The binder covers a helical surface of its target, a DUF2383 domain-containing protein from Pirellulaceae, shown here as what may be a single domain. A short acidic stretch lies beside a longer one rich in nonpolar side chains.

Target sequence: MSLETKTKLTAETLSIVQELVKINVDSRDTFLELADVTGNASVAIMFRELAGERNRNVAELESLMNFNREKPDESASVAATYHRILIGLRSALGAGTATMLNEAESAEQKIQDKYEEVLKREPGSAVSDILHRQYGAVRAAHERVRAIRDAHRRAS

Starting binder, 63 residues: SLLEREKYPKMTPDQKRFFDFLREAKSLVKFLKEQSTDPAKSKLLDRMDKSITSYMNSVLEAV

Predicted starting complex, target first:
């Protein structure tokens, strides 16, 4: 059995876990907003599914913090708040599904970049296997969004 | 509000920039709602107004 456990994480690893909690919360809430404003039913369903994936990432990361007796901070970032307000405004002004798919793709690039950054910063922590699995799911979600955006563009 | 008048001068430049954005967004939402005859658009604008107000309150609490 590993000498490291999920209940004995360093301060540096806990800081990384907290950073990922915040960006997964931001991503979840952005997908929920996109789902709420998107008129295309199948695209809205995809956004809700991806919100669910991000919520599961949040739960897993918060479990790690709770095992280490740390209270997670889920407060919204300023940048994500700007983005969600702009999504709503664009929808109220007539923006359609193509715009929402572009917003989703941009948001997915940001969270993918965040995972890449934290994995470079601390590649050998006791949570590395969890973070790599979440990163793989984030990459897959990004590719799914891109594929749906491209398919929507061809059908338009 | 009285809380806004008390706290706005105490905000950092970044807090003021974000708070000013939220205030302008709330004003635009109000304008769009007054113009709207579409119930679905009106429902969206109501939800946005509540969300923006919640964000504004969070900024005030952070000051």
């Amino acid at each position: 059995m590993s000498l490291e456990t999920k209940t004995k994480l360093t301060a540096e690893t806990l800081s990384i876990v907290q950073e990922l909690v915040k960006i997964n919360v931001d991503s979840r809430d952005t997908f929920l907003e996109l789902a709420d404003v998107t008129g295309n039913a199948s695209v809205a369903i995809m956004f809700r599914e991806l919100a669910g994936e991000r919520n599961r990432n949040v739960a897993e990361l918060e479990s790690l913090m709770n095992f280490n007796r740390e209270k997670p901070d889920e407060s919204a970032s300023v940048a994500a708040t700007y983005h969600r307000i702009l999504i709503g405004l664009r929808s109220a002004l007539g923006a359609g599904t193509a715009t929402m798919l572009n917003e989703a793709e941009s948001a997915e690039q940001k969270i993918q970049d965040k995972y890449e950054e934290v994995l470079k910063r601390e590649p050998g922590s006791a949570v590395s296997d969890i973070l790599h699995r979440q990163y793989g799911a984030v990459r897959a979600a990004h590719e799914r969004v891109r594929a749906i955006r491209d398919a929507h563009r061809r059908a338009s | 509000s009285l809380l806004e008048r008390e706290k706005y001068p105490k905000m950092t430049p970044d807090q003021k920039r974000f708070f000013d954005f939220l205030r302008e967004a709330k004003s635009l939402v109000k304008f769009l709602k007054e113009q709207s005859t579409d119930p679905a658009k009106s429902k969206l604008l109501d939800r946005m107004d509540k969300s923006i107000t919640s964000y504004m309150n969070s900024v005030l609490e952070a000051v």

Every structure is computed, and every effect comes from comparing modelled interfaces rather than from measurement. All substitutions are in the binder.

## Design 1: positions 17 and 55

The starting binder has no reliable placement, so the residues replaced by p.Arg17Met and p.Tyr55Phe have no assignable contacts. The predicted effect is unfavorable for binding. The placement stays uncertain, leaving the decline unexplained, and the start remains the running best.

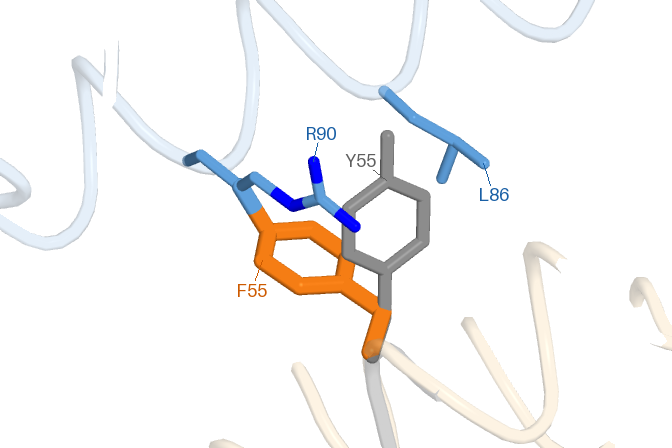
Substitution p.Tyr55Phe near target Leu86 and Arg90, with the old binder overlaid on the new pose, the old side chain gray, the new orange and target residues blue. Dashes in these pictures mark polar contacts in a single prediction; a bond that most other predictions lack is treated as absent in the text.

## Design 2: positions 44 and 55

Substitutions p.Leu44His and p.Tyr55Asn alter the third helix, again without known contacts. The predicted outcome is a gain of affinity, and both are kept. A credible pose emerges: His44 hydrogen-bonds to target Glu33 and rests against Val37, while Asn55 grazes target Thr81. Histidine's polar ring may help fix the orientation, though either substitution could be responsible.

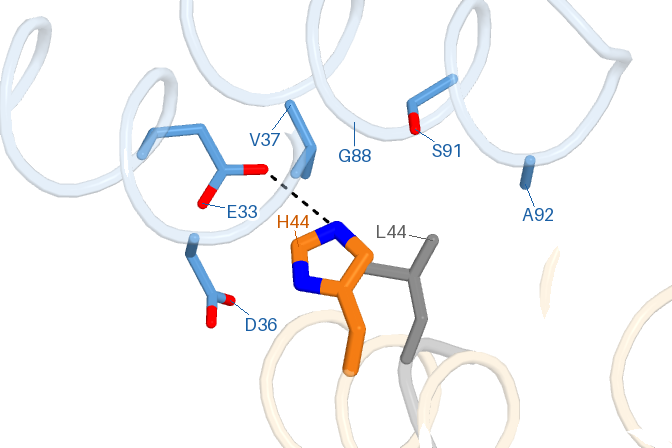
Substitution p.Leu44His with target Glu33, Val37 and Gly88.

## Design 3: positions 21, 47 and 48

This design combines p.Phe21Trp, p.Arg47Asp and p.Met48Glu. Phe21 lies against target Tyr82, Ile85 and Leu86, Arg47 pairs with target Asp36, and Met48 covers target Ile85, Gly88 and Leu89. All told, the variant is predicted to bind far more weakly and is dropped. No dependable pose survives. Charge reversal, a carboxylate on nonpolar surface and a bulkier ring are all plausible causes.

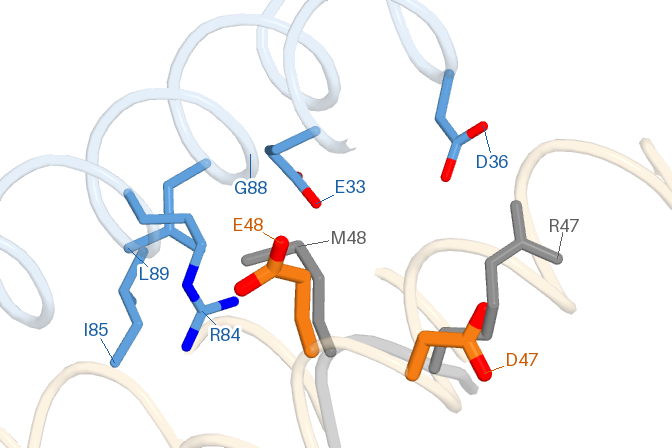
Substitutions p.Met48Glu and p.Arg47Asp with target Asp36, Ile85 and Leu89.

## Design 4: positions 25 and 51

In p.Ala25Ser and p.Ser51Met, the alanine skims target Ile85 and Leu89, and the serine has no lasting contact. With both included, the binder is expected to outbind the running best, which it replaces. Ser25 touches as lightly as before, but Met51 reaches target Ile85, so added hydrophobic contact is the likelier explanation.

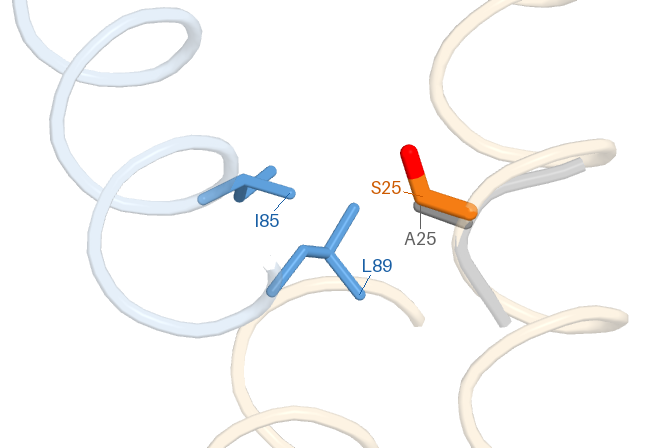
Substitution p.Ala25Ser with target Ile85 and Leu89.

## Design 5: positions 22 and 28

Substitutions p.Leu22Gly and p.Leu28Met replace second-helix leucines that brush target Ile85 and press on target Leu89, respectively. The modelled effect is strongly unfavorable, and neither is kept. Both positions lose touch with the target. Despite new contacts along the third helix, binder Phe18 leaves target Thr81 and the Arg47 salt bridge breaks. Glycine may also destabilize its helix.

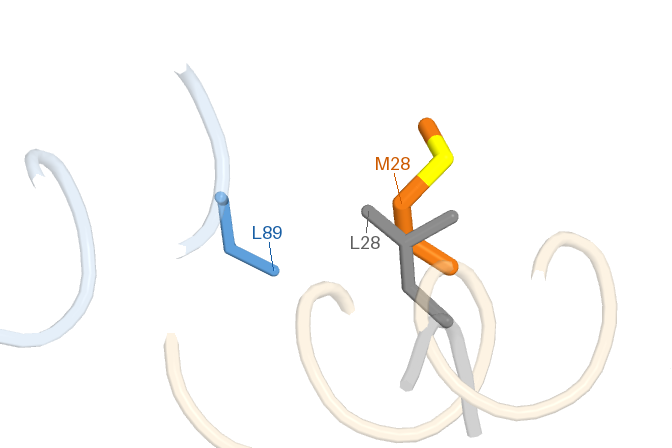
Substitution p.Leu28Met with target Leu89.

## Design 6: positions 14 and 48

Here p.Asp14Glu changes a residue with no stable contact, and p.Met48Leu changes the one covering target Ile85, Gly88 and Leu89. Affinity is predicted to rise, making this the running best. Glu14 stays clear, Leu48 keeps the same partners, and binder His44 shifts from target Val37 to Gly88 and Ala92. The less flexible leucine may seat the helix better, although its effect is not isolated.

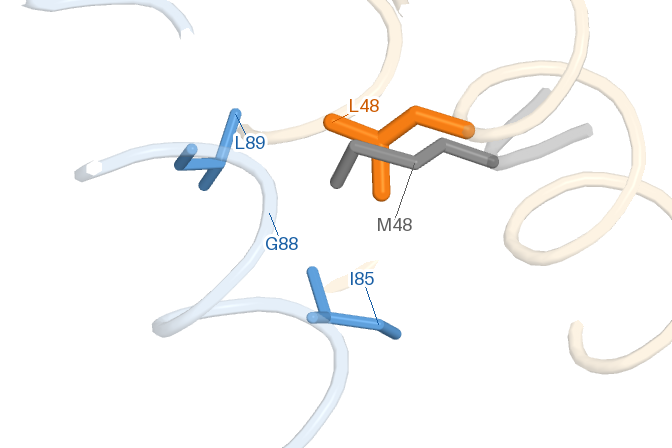
Substitution p.Met48Leu with target Ile85, Gly88 and Leu89.

## Design 7: positions 21 and 41

Substitution p.Phe21Leu removes the ring on target Tyr82, Ile85 and Leu86, and p.Lys41Tyr removes a lysine that lies against target Ala92 and hydrogen-bonds to its backbone. The variant is computed to bind much more weakly and is set aside. Its placement becomes uncertain. Leucine may underfill the ring's space, and tyrosine may be too rigid to stand in for lysine.

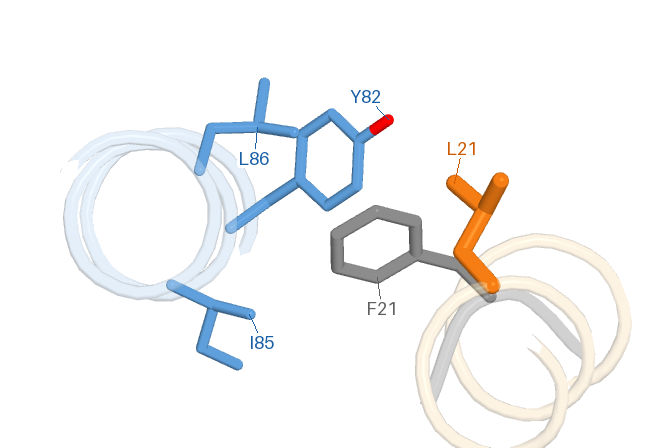
Substitution p.Phe21Leu with target Tyr82, Ile85 and Leu86.

## Design 8: positions 45 and 51

Substitutions p.Leu45Arg and p.Met51Val affect light contacts: Leu45 with target Ala92, and Met51, in this model, with target Glu33, Arg84 and Ile85. The binder is expected to fall far below the running best, which stands. No trustworthy pose remains. Valine is short and a poor helix former, and arginine may disturb packing around position 45.

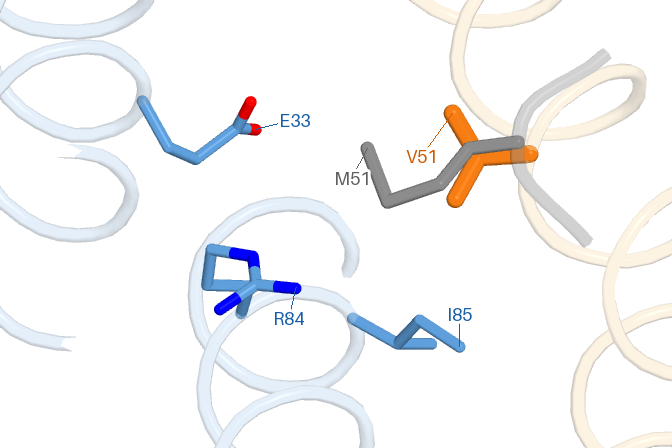
Substitution p.Met51Val with target Glu33, Arg84 and Ile85.

## Design 9: positions 5, 17 and 18

This design carries p.Arg5Met, p.Arg17Lys and p.Phe18Trp. Arg5 has no steady partner, Arg17 grazes target Tyr82, and Phe18 sits on target Val78, Thr81 and Tyr82. The predicted effect is favorable, and all three go forward. Met5 and Lys17 make no lasting contact, while Trp18 keeps the phenylalanine's partners. Its broader ring may cover them more fully, though the credit cannot be divided.

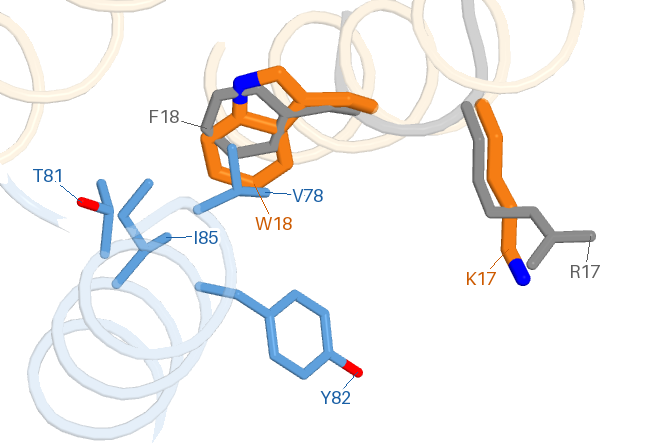
Substitutions p.Phe18Trp and p.Arg17Lys with target Val78, Thr81 and Tyr82.

## Design 10: positions 45 and 47

Before p.Leu45Phe and p.Arg47Ser, the leucine just reaches target Ala92 and the arginine now pairs with target Glu33. The prediction is a large loss of affinity, so neither is retained. Phe45 settles on Ala92, but binder Lys41 loses its hold there, Ser47 has no partner, and binder Leu48 leaves target Ile85. The new ring may displace more useful contacts than it adds.

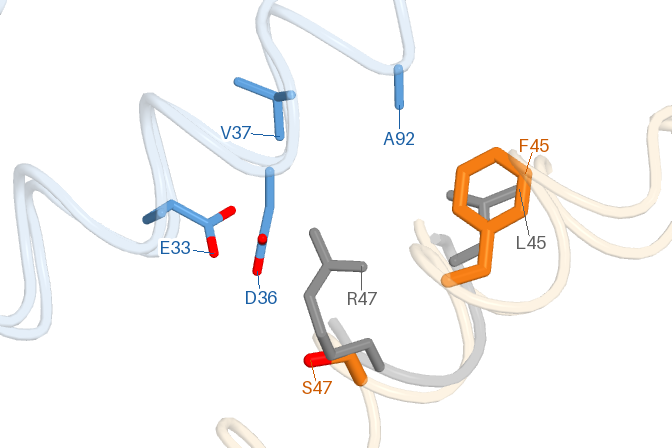
Substitutions p.Arg47Ser and p.Leu45Phe with target Glu33, Asp36 and Ala92.

## Design 11: positions 22, 41 and 48

Substitutions p.Leu22Thr, p.Lys41Arg and p.Leu48Gln alter a light touch on target Ile85, the hydrogen bond to target Ala92, and the cover over target Ile85, Gly88 and Leu89. Altogether, modelled binding is far weaker, and the design is dropped. It cannot be placed reliably. Making two leucine positions polar is a plausible cause, but arginine may contribute.

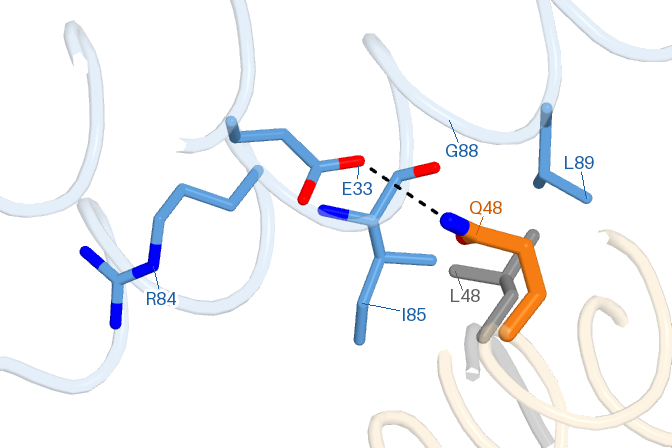
Substitution p.Leu48Gln with target Ile85, Gly88 and Leu89.

## Design 12: positions 18 and 32

In p.Trp18Met and p.Leu32Ile, the tryptophan rests on target Val78, Thr81 and Tyr82, and the leucine on target Leu93. With this pair, the binder is expected to trail the running best badly, and it is discarded. Both new residues keep those partners, though binder Leu48 loses target Ile85. Contacts explain little here; a flat ring may simply fit better than methionine.

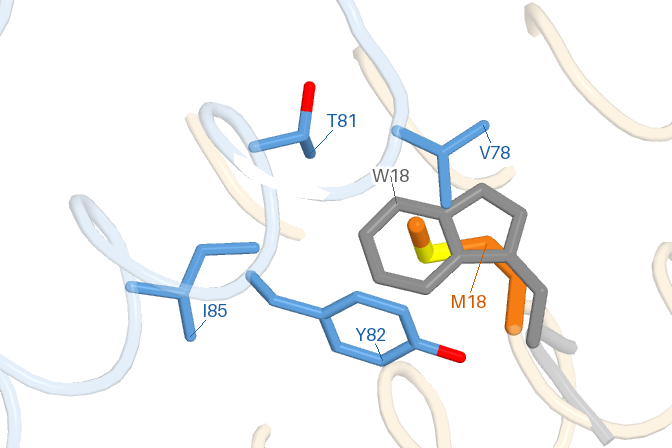
Substitution p.Trp18Met with target Val78, Thr81 and Tyr82.

## Design 13: positions 47 and 48

Substitutions p.Arg47Pro and p.Leu48Gln replace the salt bridge to target Glu33 and the packing on target Ile85, Gly88 and Leu89. The computed effect is strongly unfavorable, and the running best stands. Gln48 hydrogen-bonds to target Glu33 and the Arg84 backbone but gives up Ile85 and Leu89. Pro47 has no partner and probably distorts the helix, while binder Lys41 and His44 lose their bonds to the target backbone.

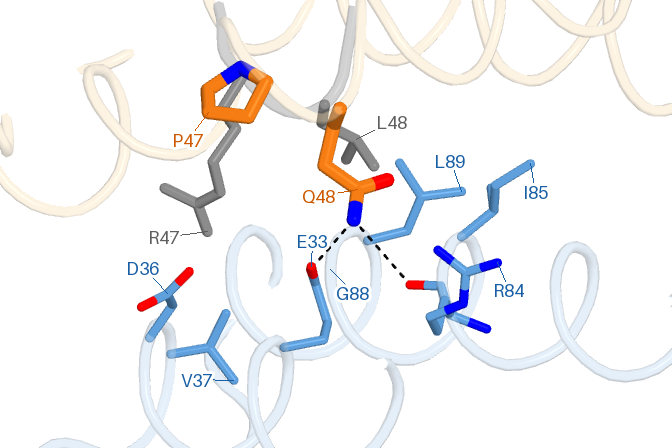
Substitutions p.Leu48Gln and p.Arg47Pro with target Glu33, Arg84 and Ile85.

## Design 14: positions 21 and 55

Here p.Phe21Leu again removes the ring on target Tyr82, Ile85 and Leu86, while p.Asn55Trp replaces a residue grazing target Thr81. Predicted affinity falls steeply, and neither is kept. The pose is again uncertain. The parallel with design 7 suggests that position 21 needs phenylalanine, although tryptophan could also crowd the interface edge.

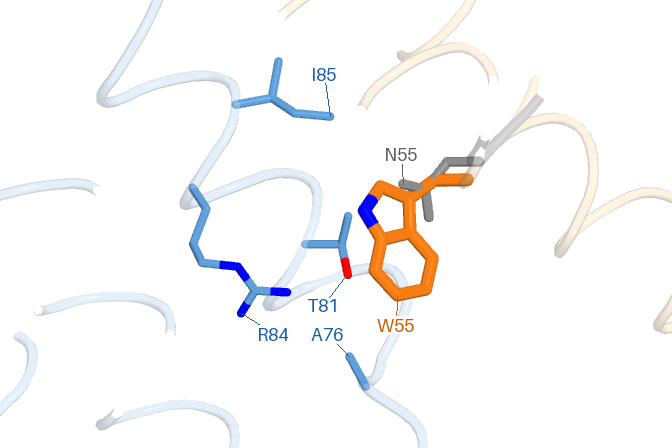
Substitution p.Asn55Trp with target Thr81, Arg84 and Ile85.

## Design 15: positions 47 and 48

Substitutions p.Arg47Glu and p.Leu48Glu replace the partner of target Glu33 and the leucine over target Ile85, Gly88 and Leu89. The variant is predicted to bind far more weakly and is dropped. Glu47 lies close to target Asp36, and Glu48 close to target Glu33. Repulsion between like charges probably compounds the loss of nonpolar packing.

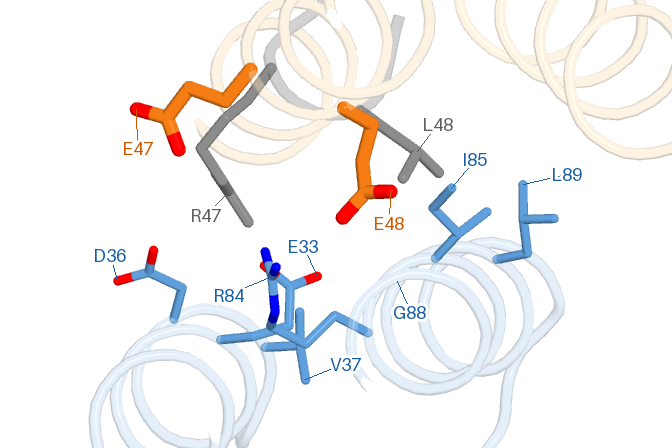
Substitutions p.Leu48Glu and p.Arg47Glu with target Glu33, Asp36 and Ile85.

## Design 16: positions 43 and 51

In p.Lys43Ala and p.Met51Leu, the lysine has no steady contact and the methionine leans on target Ile85. The binder is expected to track the running best closely and does not replace it. Ala43 stays clear, and Leu51 meets target Arg84 and Ile85, apparently serving as well as methionine. The Arg47 salt bridge disappears while binder His44 switches its hydrogen bond from target Gly88 to Glu33, so these polar links seem exchangeable.

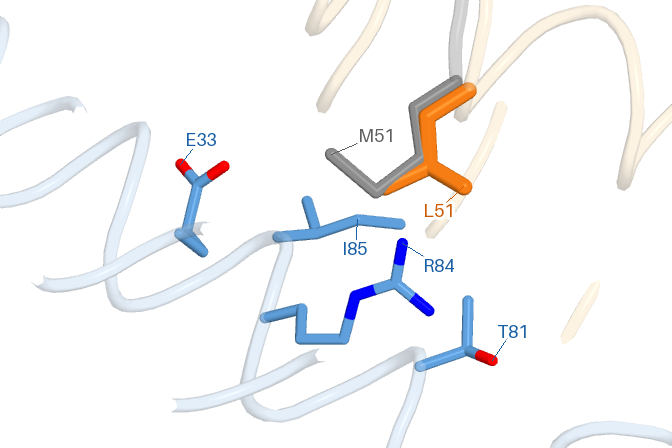
Substitution p.Met51Leu with target Arg84 and Ile85.

## Design 17: positions 47 and 48

Substitutions p.Arg47Val and p.Leu48Gln again remove the pairing with target Glu33 and the cover over target Ile85, Gly88 and Leu89. The predicted effect is unfavorable, and neither goes forward. Val47 has no partner, Gln48 trades its packing for a hydrogen bond to Glu33, and binder His44 moves from target Gly88 to Glu33 and Val37. Design 13 differs only at position 47 and fares worse, suggesting that proline carries its own cost.

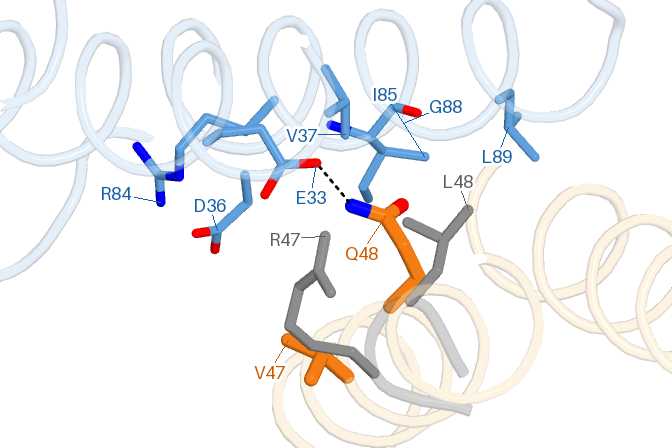
Substitutions p.Leu48Gln and p.Arg47Val with target Glu33, Ile85 and Leu89.

## Design 18: positions 22 and 44

Before p.Leu22Phe and p.His44Val, the leucine brushes target Ile85, while the histidine lies on target Gly88 and Ala92 and hydrogen-bonds to the Gly88 backbone. The prediction is a large loss of affinity, and the pair is dropped. Val44 meets only target Val37 and cannot form that bond. Phe22 gains packing on target Thr81 and Ile85, but binder Trp18 loses Thr81, perhaps through crowding.

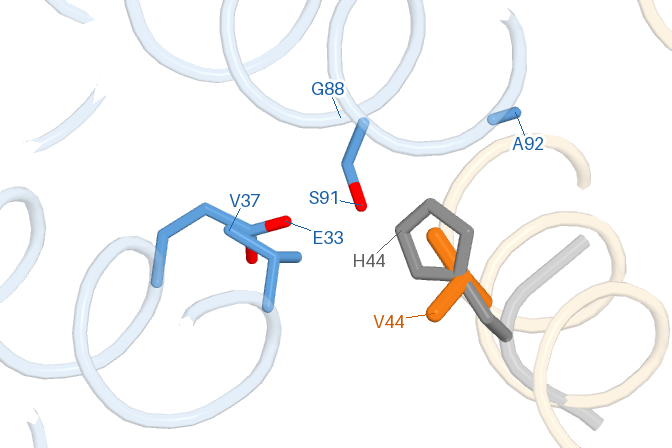
Substitution p.His44Val with target Val37, Gly88 and Ala92.

## What the predictions favor

Design 9 is the overall best, with a confidently modelled interface and far stronger predicted binding than the start. It accumulates the substitutions of designs 2, 4, 6 and 9.

Final binder: SLLEMEKYPKMTPEQKKWFDFLRESKSLVKFLKEQSTDPAKSKHLDRLDKMITSNMNSVLEAV

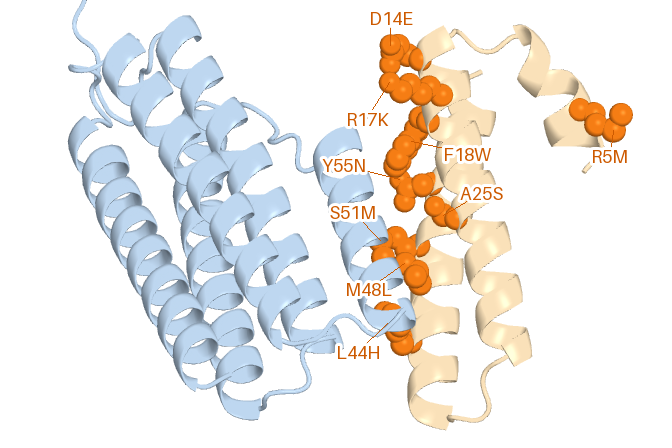
The final complex, with the target pale blue, the binder pale orange and side chains that differ from the start as orange spheres.

The predictions favor continuous nonpolar cover of the target from Val78 to Leu93. On the binder's second helix, this means a large aromatic at 18 over target Val78, Thr81 and Tyr82, phenylalanine at 21 over target Tyr82, Ile85 and Leu86, and leucines at 28 and 32 against target Leu89 and Leu93. On the third helix, Leu48, methionine or leucine at 51, and the untested Ile52 converge on target Ile85.

Polar groups are favored at the margins: binder Lys41 and His44 bond to the target backbone at Ala92 and Gly88, and Arg47 faces the target's acidic Glu33 and Asp36.

Because substitutions always come in groups, the individual preferences remain inferences. The predictions argue against acidic residues at binder positions 47 and 48, glutamine at 48, proline or glycine within the contacting helices, smaller side chains at 18 and 21, and added bulk at 22 or 45 that may displace established contacts.